The target is dihydrofolate reductase from Zygosaccharomyces.

Target sequence: MGKPIVCIVAALCPQMGIGFRGGLPWKLSREMKYFRQVTTSTFTQDKSNAVIMGRRTWESIPARFRPLKNRINVVLSKKFPNFQRDNDRYLSNDLSEAIRSLQTLPVERIYIIGGAQLYAESIDIATHWLVTKIYFEPHDQQQPQQAPPVDTFLPRLTHHSEASPERLAEFLPTQVELPPLQTLQYGRRHYNTQDNYTYWYTLYNNNSINTT

Starting binder: DDDLFDKLLQNRELLREFAKKKGGSDEIADEYHSYYKEAKEGKYSLFFVRMYIYIFLFENDNFFIF

This is the structural model for those sequences.
């Protein structure tokens, strides 16, 4: 069985919005921590994870903050050569070719971290999706707040099924801090609440690839 | 907490004070403040800028893992 190829993304429900004007419309510090822990943590000490991103995502990271440390960084653009090392990152011009090439490196899992075009290209390639589902639920009528706007949406996951919360926990290395299971209005989930947001973590399996 | 964090990132002098507690210089704090401003203008990803600065200021035991 090949290495997990995992898209990781957060989406505002119910419309599954993932962006607004080229950025994220929410500011959730626990979601940032989850992203770092998931993409960095491995089950095996000898290996690291890889992160694959589009060129615009790479350029959106200040130089001092790149590459994302303790992960093999791969940057995709149609203008780049075939898979090859370039200083502190790898370049590639094709997602499938990059994934094949990463098989020869000490990589445990391959994370696809955006942007939107890359998520769309990944629908039939990714073995798993880690989707953080976010609901905006204002509590105080005296302080009316509007849900953040979105103009970019998660691609339809038509051949994918949501795993149980227990299977999500098993999928993640123990270094990933996952809130305990609770039963709230959206069911039994690993919930966080922050400001006017309720959100939880999910795992989707690609049924076309991962049938047992 | 995220509203307070963003107010911190907007205030250069306050960011300098927090950076000093983590062994950072005024110059590093000013650089991070500049990244935050540029991220608000759309040059950088606010997600990654906020993530790195948060880890630096509040989770510094693993500073090198970001």
């Amino acid at each position: 069985m090949g290495k997990p190829i995992v898209c990781i993304v957060a989406a505002l429900c119910p419309q599954m919005g993932i962006g607004f004007r080229g950025g994220l419309p929410w500011k959730l510090s626990r979601e940032m921590k989850y992203f770092r822990q998931v993409t960095t943590s491995t089950f095996t000490q000898d290996k690291s994870n890889a992160v694959i991103m589009g060129r615009r995502t790479w350029e959106s990271i200040p130089a001092r903050f790149r590459p994302l440390k303790n992960r093999i960084n791969v940057v995709l653009s149609k203008k780049f050569p075939n898979f090859q090392r370039d200083n502190d990152r790898y370049l590639s011009n094709d997602l499938s070719e990059a994934i094949r090439s990463l098989q020869t490196l000490p990589v445990e899992r391959i994370y696809i971290i955006g942007g939107a075009q890359l998520y769309a290209e990944s629908i039939d390639i990714a073995t798993h999706w880690l989707v953080t589902k976010i609901y905006f639920e204002p509590h105080d009528q005296q302080q009316p707040q509007q849900a953040p706007p979105v103009d970019t949406f998660l691609p339809r996951l038509t051949h994918h099924s949501e795993a149980s919360p227990e299977r999500l926990a098993e999928f993640l290395p123990t270094q990933v801090e996952l809130p305990p299971l609770q039963t709230l209005q959206y069911g039994r989930r690993h919930y966080n609440t922050q400001d006017n947001y309720t959100y939880w973590y999910t795992l989707y399996n690609n049924n076309s690839i991962n049938t047992t | 907490d995220d509203d307070l964090f963003d107010k911190l990132l907007q205030n250069r002098e306050l960011l300098r004070e927090f950076a000093k507690k983590k062994g950072g210089s005024d110059e590093i704090a000013d650089e991070y403040h500049s990244y935050y401003k540029e991220a608000k203008e759309g040059k950088y990803s606010l997600f990654f800028v906020r993530m790195y600065i948060y880890i630096f200021l509040f989770e510094n035991d693993n500073f090198f893992i970001f």

All structures here are predicted, and every verdict on binding is computed from them rather than measured.

Problem: The first candidate combines the binder mutations S45→H and M51→L. Loop residue S45 forms a backbone hydrogen bond with target S60, while M51, in helix 4, lies against target M32 and F35. What happens?

Solution: The modelled interface deteriorates, so the starting binder remains the running best. H45 keeps the bond and reaches target L24, and L51 adds target R36, but binder D2 loses its hydrogen bond to the backbone of target S29. Either mutation could be responsible.

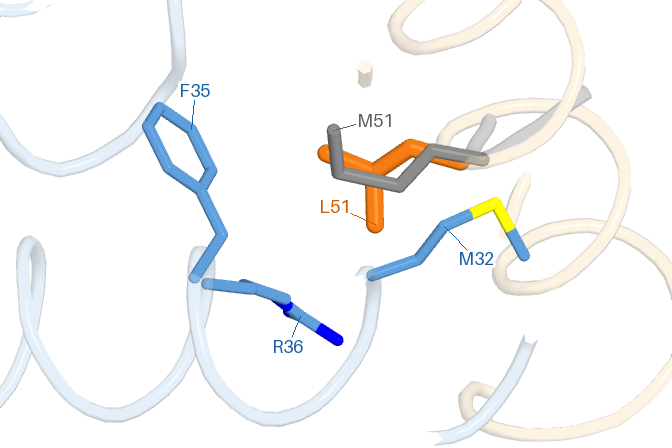
M51→L beside target M32, F35 and R36, with the old side chain gray, the new one orange and target residues blue. Throughout, dashed lines are the polar contacts of just the one model drawn; the text follows the consensus of the predictions, so the two can differ.

Problem: How does S45→H fare alone, replacing the serine bonded to target S60?

Solution: Again the modelled interface deteriorates, and serine stays. Histidine preserves the backbone bond and adds target L24, so the contacts do not explain the decline.

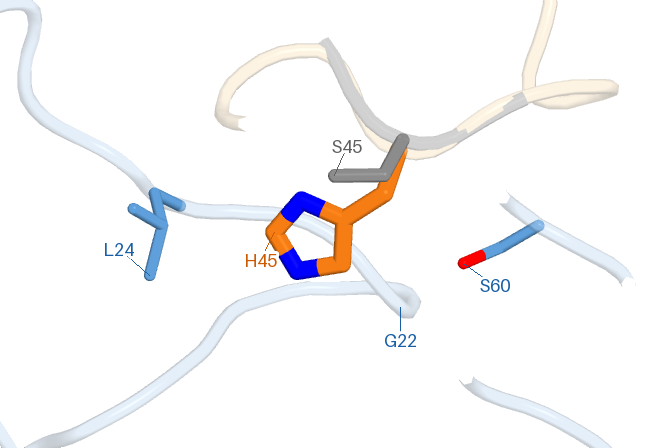
S45→H with target G22, L24 and S60.

Problem: Binder Y35, in helix 3, touches target P62 and F65, and binder Y52, in helix 4, also meets F65. What follows from Y35→I with Y52→A?

Solution: The modelled interface improves, and both mutations enter the running best. I35 keeps its partners and adds target R64, while A52 still touches F65. Binder I53 now reaches F65 too, and binder F48 gains target T57. Smaller side chains may let this target loop nestle closer, though neither mutation can be credited alone.

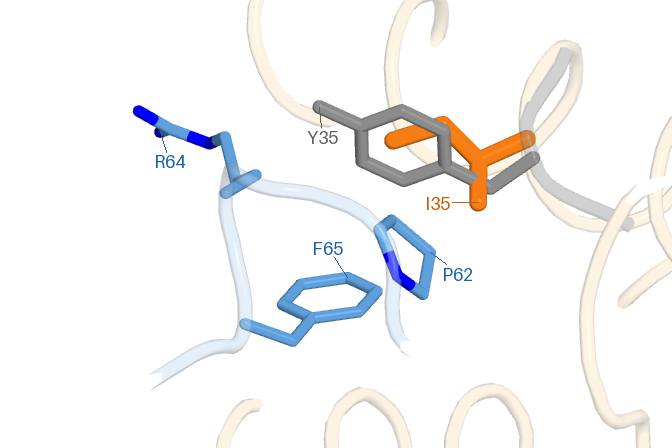
Y35→I with target P62, R64 and F65.

Problem: In the binder's terminal loop, D61 grazes target R36 and F63 has no lasting partner. What do D61→V and F63→Y do?

Solution: The modelled interface holds steady, and neither is kept. Neither new residue engages the target consistently, which probably explains the indifference.

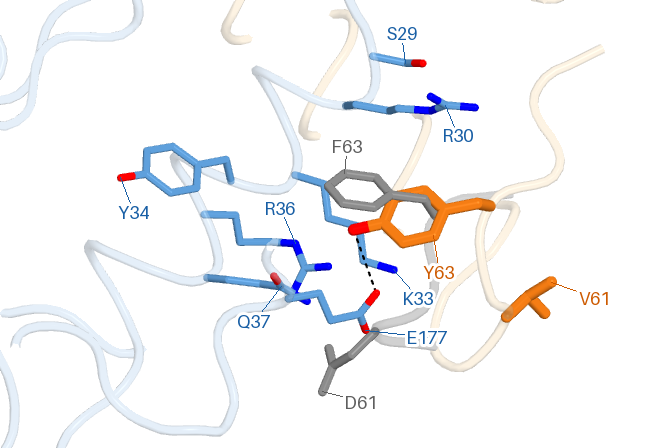
F63→Y and D61→V with target S29, R30, K33, Y34, R36, Q37 and E177.

Problem: Binder D6, in helix 1, forms a salt bridge with target K27, and binder R50, in helix 4, touches target K27 and M32. What comes of D6→W with R50→W?

Solution: The pair is dropped because the modelled interface deteriorates. Both tryptophans touch K27 and M32, and W50 adds target W26. However, the salt bridge is gone, and binder D2 loses hydrogen bonds to target S29 and Q194. Added bulk seems a poor trade for these polar links.

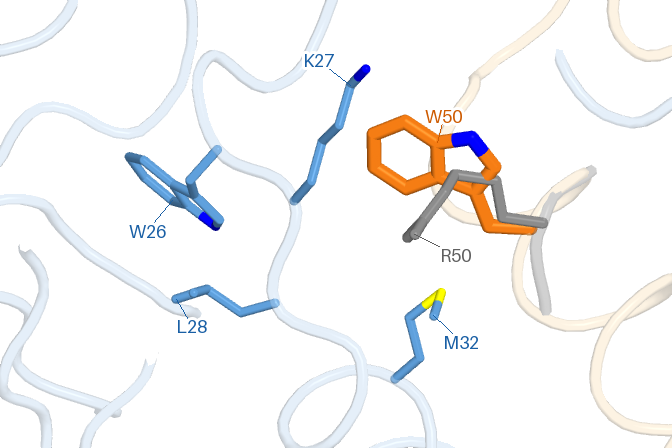
R50→W with target W26, K27, L28 and M32.

Problem: F64, in the binder's terminal loop, has no regular contact with the target. What is the effect of F64→E?

Solution: The modelled interface is essentially unchanged, and F64 stays. The glutamate only brushes target K69, presumably too lightly for the opposite charges to matter.

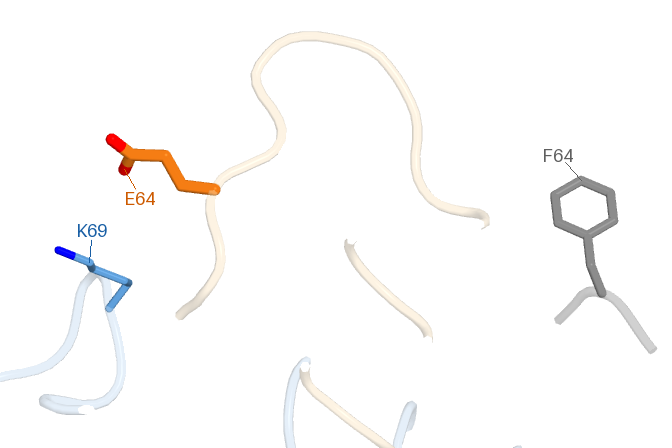
F64→E near target K69, with the old binder overlaid on the new pose.

Problem: Neither binder F5, in helix 1, nor I28, in helix 3, maintains contact with the target. How does a candidate with F5→N and I28→A compare?

Solution: Its modelled interface deteriorates, and it is set aside. The replacements also lack target partners, and binder M51 gains target R36, so contacts offer no explanation. Removing hydrophobic bulk may loosen the binder's own fold.

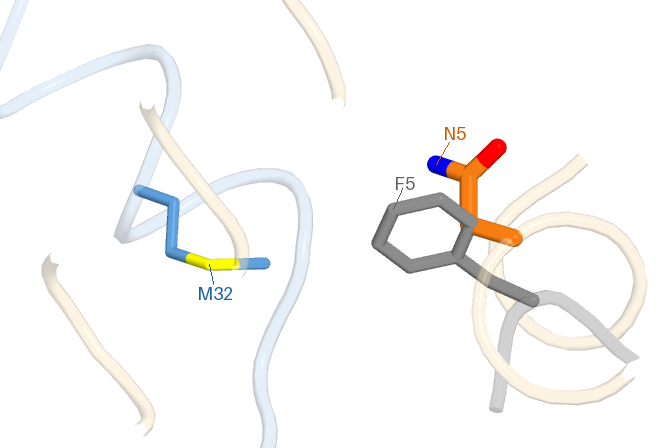
F5→N with target M32.

Problem: Binder E31, in helix 3, makes a salt bridge with target R64, and binder V49, in helix 4, rests against target P62. What about E31→Y with V49→F?

Solution: The modelled interface deteriorates sharply, and both are discarded. The binder cannot be placed reliably, so its new contacts are unknown. The missing charge, crowding by phenylalanine, or both could be the cause.

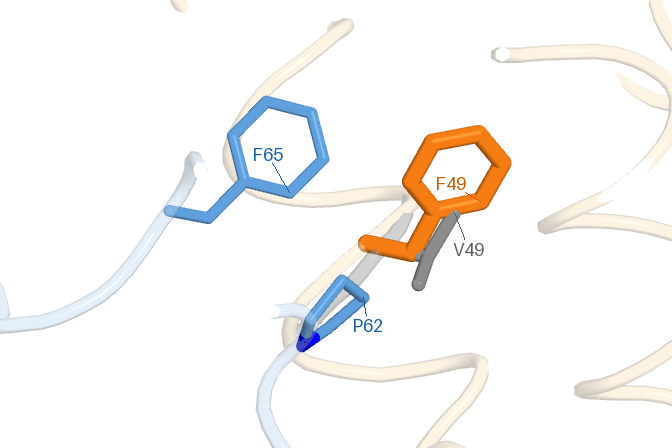
V49→F with target P62 and F65.

Problem: V49→M replaces the valine next to target P62, while F63→Y alters a binder loop residue with no firm partner. How does this candidate do?

Solution: A large deterioration in the modelled interface rules it out. M49 only skims target P62 and F65, and Y63 remains unengaged. Position 49 is the likelier cause, since a long side chain may fit poorly where compact valine sits.

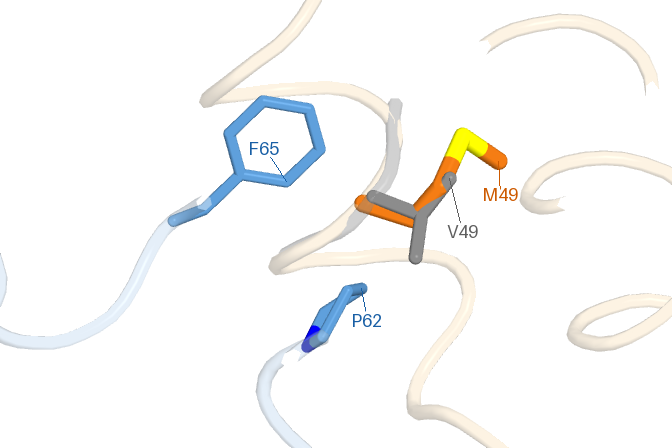
V49→M with target P62 and F65.

Problem: Binder loop residue Y44 lies against target S60 and P62. What does Y44→M do?

Solution: The modelled interface deteriorates greatly, so tyrosine is retained. Methionine keeps P62 but loses S60. Aromatic rings often stack well on proline, and a flexible chain probably cannot replace that flat surface.

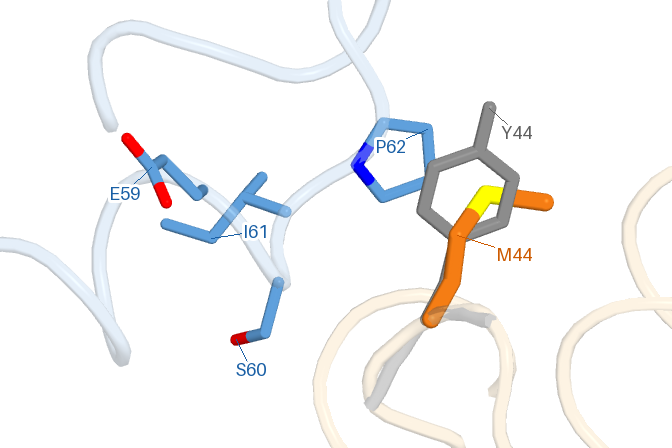
Y44→M with target E59, S60, I61 and P62.

Problem: Binder M51 touches target M32 and F35. What happens with M51→L alone?

Solution: Little changes in the modelled interface, and methionine stays. Leucine keeps M32 and exchanges F35 for target R36, apparently an even trade between similarly sized hydrophobic residues.

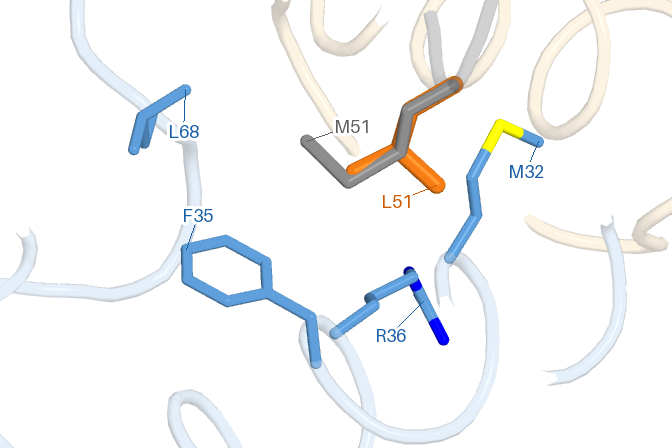
M51→L with target M32, F35, R36 and L68.

Problem: Binder S45 bonds to the backbone of target S60, and binder F47, in helix 4, contacts target L24, M32 and F35. What results from S45→N with F47→L?

Solution: Neither is adopted, as the modelled interface deteriorates severely. N45 preserves the backbone bond, but L47 no longer reaches F35. Losing that aromatic contact is a plausible cause, although asparagine may share the blame, given that histidine at 45 also hurts with the bond intact.

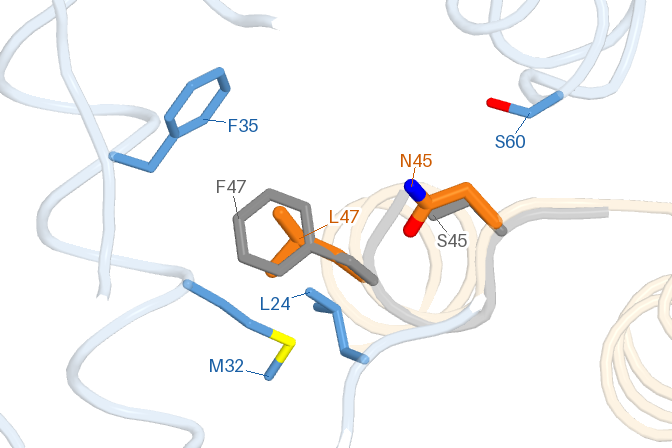
F47→L and S45→N with target L24, M32, F35 and S60.

Problem: What does F63→Y do by itself, at a binder loop position lacking a stable target contact?

Solution: It leaves the modelled interface much as it is, and is not kept. Tyrosine makes only glancing contact with target K33, so its hydroxyl probably adds little.

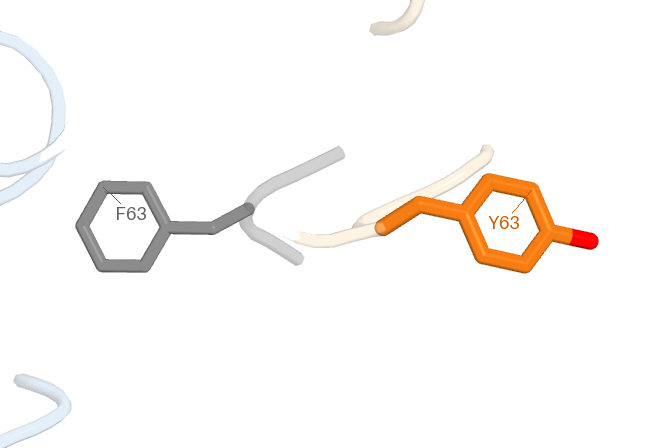
F63→Y, with the old binder overlaid on the new pose and no target residue near enough to draw.

Problem: Binder I55, in helix 4, leans against target R36. How does I55→D fare?

Solution: The modelled interface improves, making this candidate the running best. Aspartate keeps the contact and adds a salt bridge with R36, which likely accounts for the gain. Nearby, binder M51 also reaches R36, and target M32 gains binder Y54 as a partner while losing binder R50.

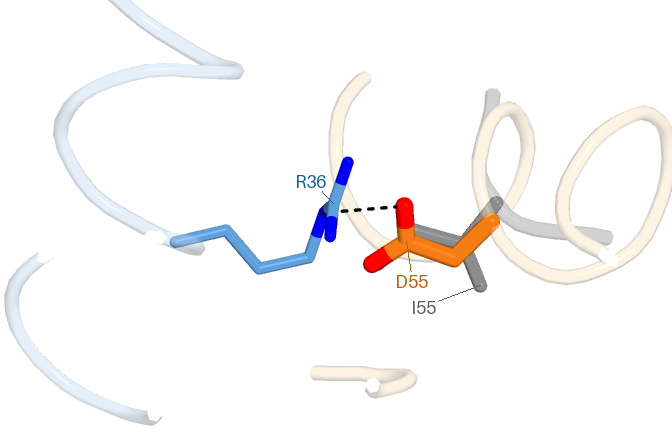
I55→D with target R36.

Problem: In this running best, neither D61 nor F63 holds on to the target. What do D61→V and F63→Y do now?

Solution: The modelled interface stays level, and the pair is left out. Both positions remain unengaged, probably explaining the result. Binder D1 comes near the similarly charged target D195 without evident cost.

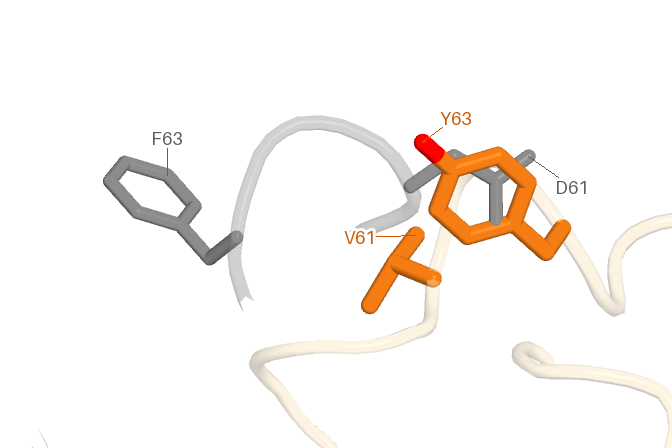
F63→Y and D61→V, with the old binder overlaid on the new pose and no target residue within drawing range.

Problem: Binder F64 now rests against target T40 and S41. What does F64→E do in this setting?

Solution: There is no appreciable change in the modelled interface, so the running best stands. E64 has no lasting partner, binder D55 sits less snugly against target R36, and binder R50 gains a hydrogen bond to target S29. These shifts may cancel, or the phenylalanine's contacts may count for little.

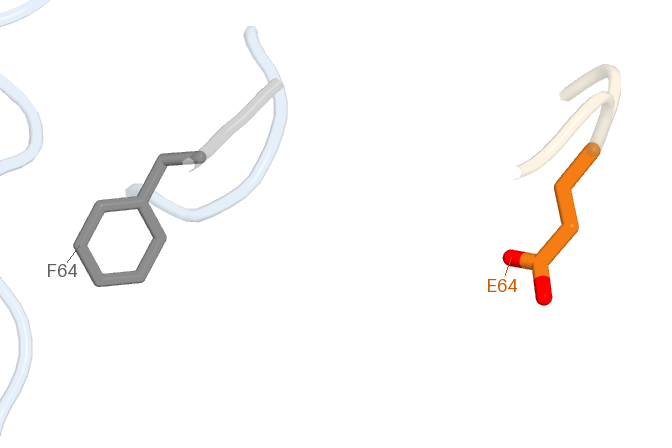
F64→E, with the old binder overlaid on the new pose and no target residue close enough to show.

The overall best carries Y35→I, Y52→A and I55→D. Its modelled interface improves greatly on the starting one and is predicted with confidence.

Final binder: DDDLFDKLLQNRELLREFAKKKGGSDEIADEYHSIYKEAKEGKYSLFFVRMAIYDFLFENDNFFIF

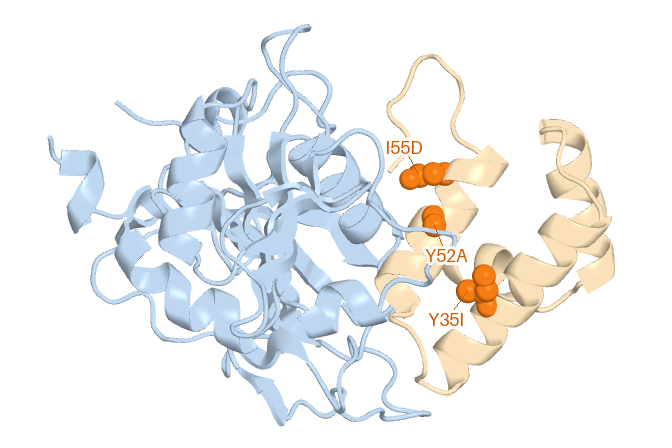
The final complex, with the target pale blue, the binder pale orange and side chains that differ from the start as orange spheres.

The predictions favor a hydrophobic center on binder helix 4, where F47, F48 and M51 together cover target L24, M32, F35, I61 and L68. Leucine is tolerated at 51. Along the target loop from S60 to F65, they favor a binder with aromatic Y44, small S45 with its backbone bond, compact V49, and the I35 and A52 pair in place of tyrosines. Acidic binder residues complete the interface: D6 pairs with target K27, E31 with target R64, and D55 and E59 with target R36, while D2 hydrogen bonds to target S29 and Q194.

The predictions argue against methionine at binder position 44 and histidine at 45. Less certainly, because the mutations come in pairs, they disfavor enlarging V49, shrinking F47, placing tryptophans at 6 and 50, and stripping hydrophobic bulk from F5 and I28. The mutations tried at 61, 63 and 64 in the binder's terminal loop make little predicted difference.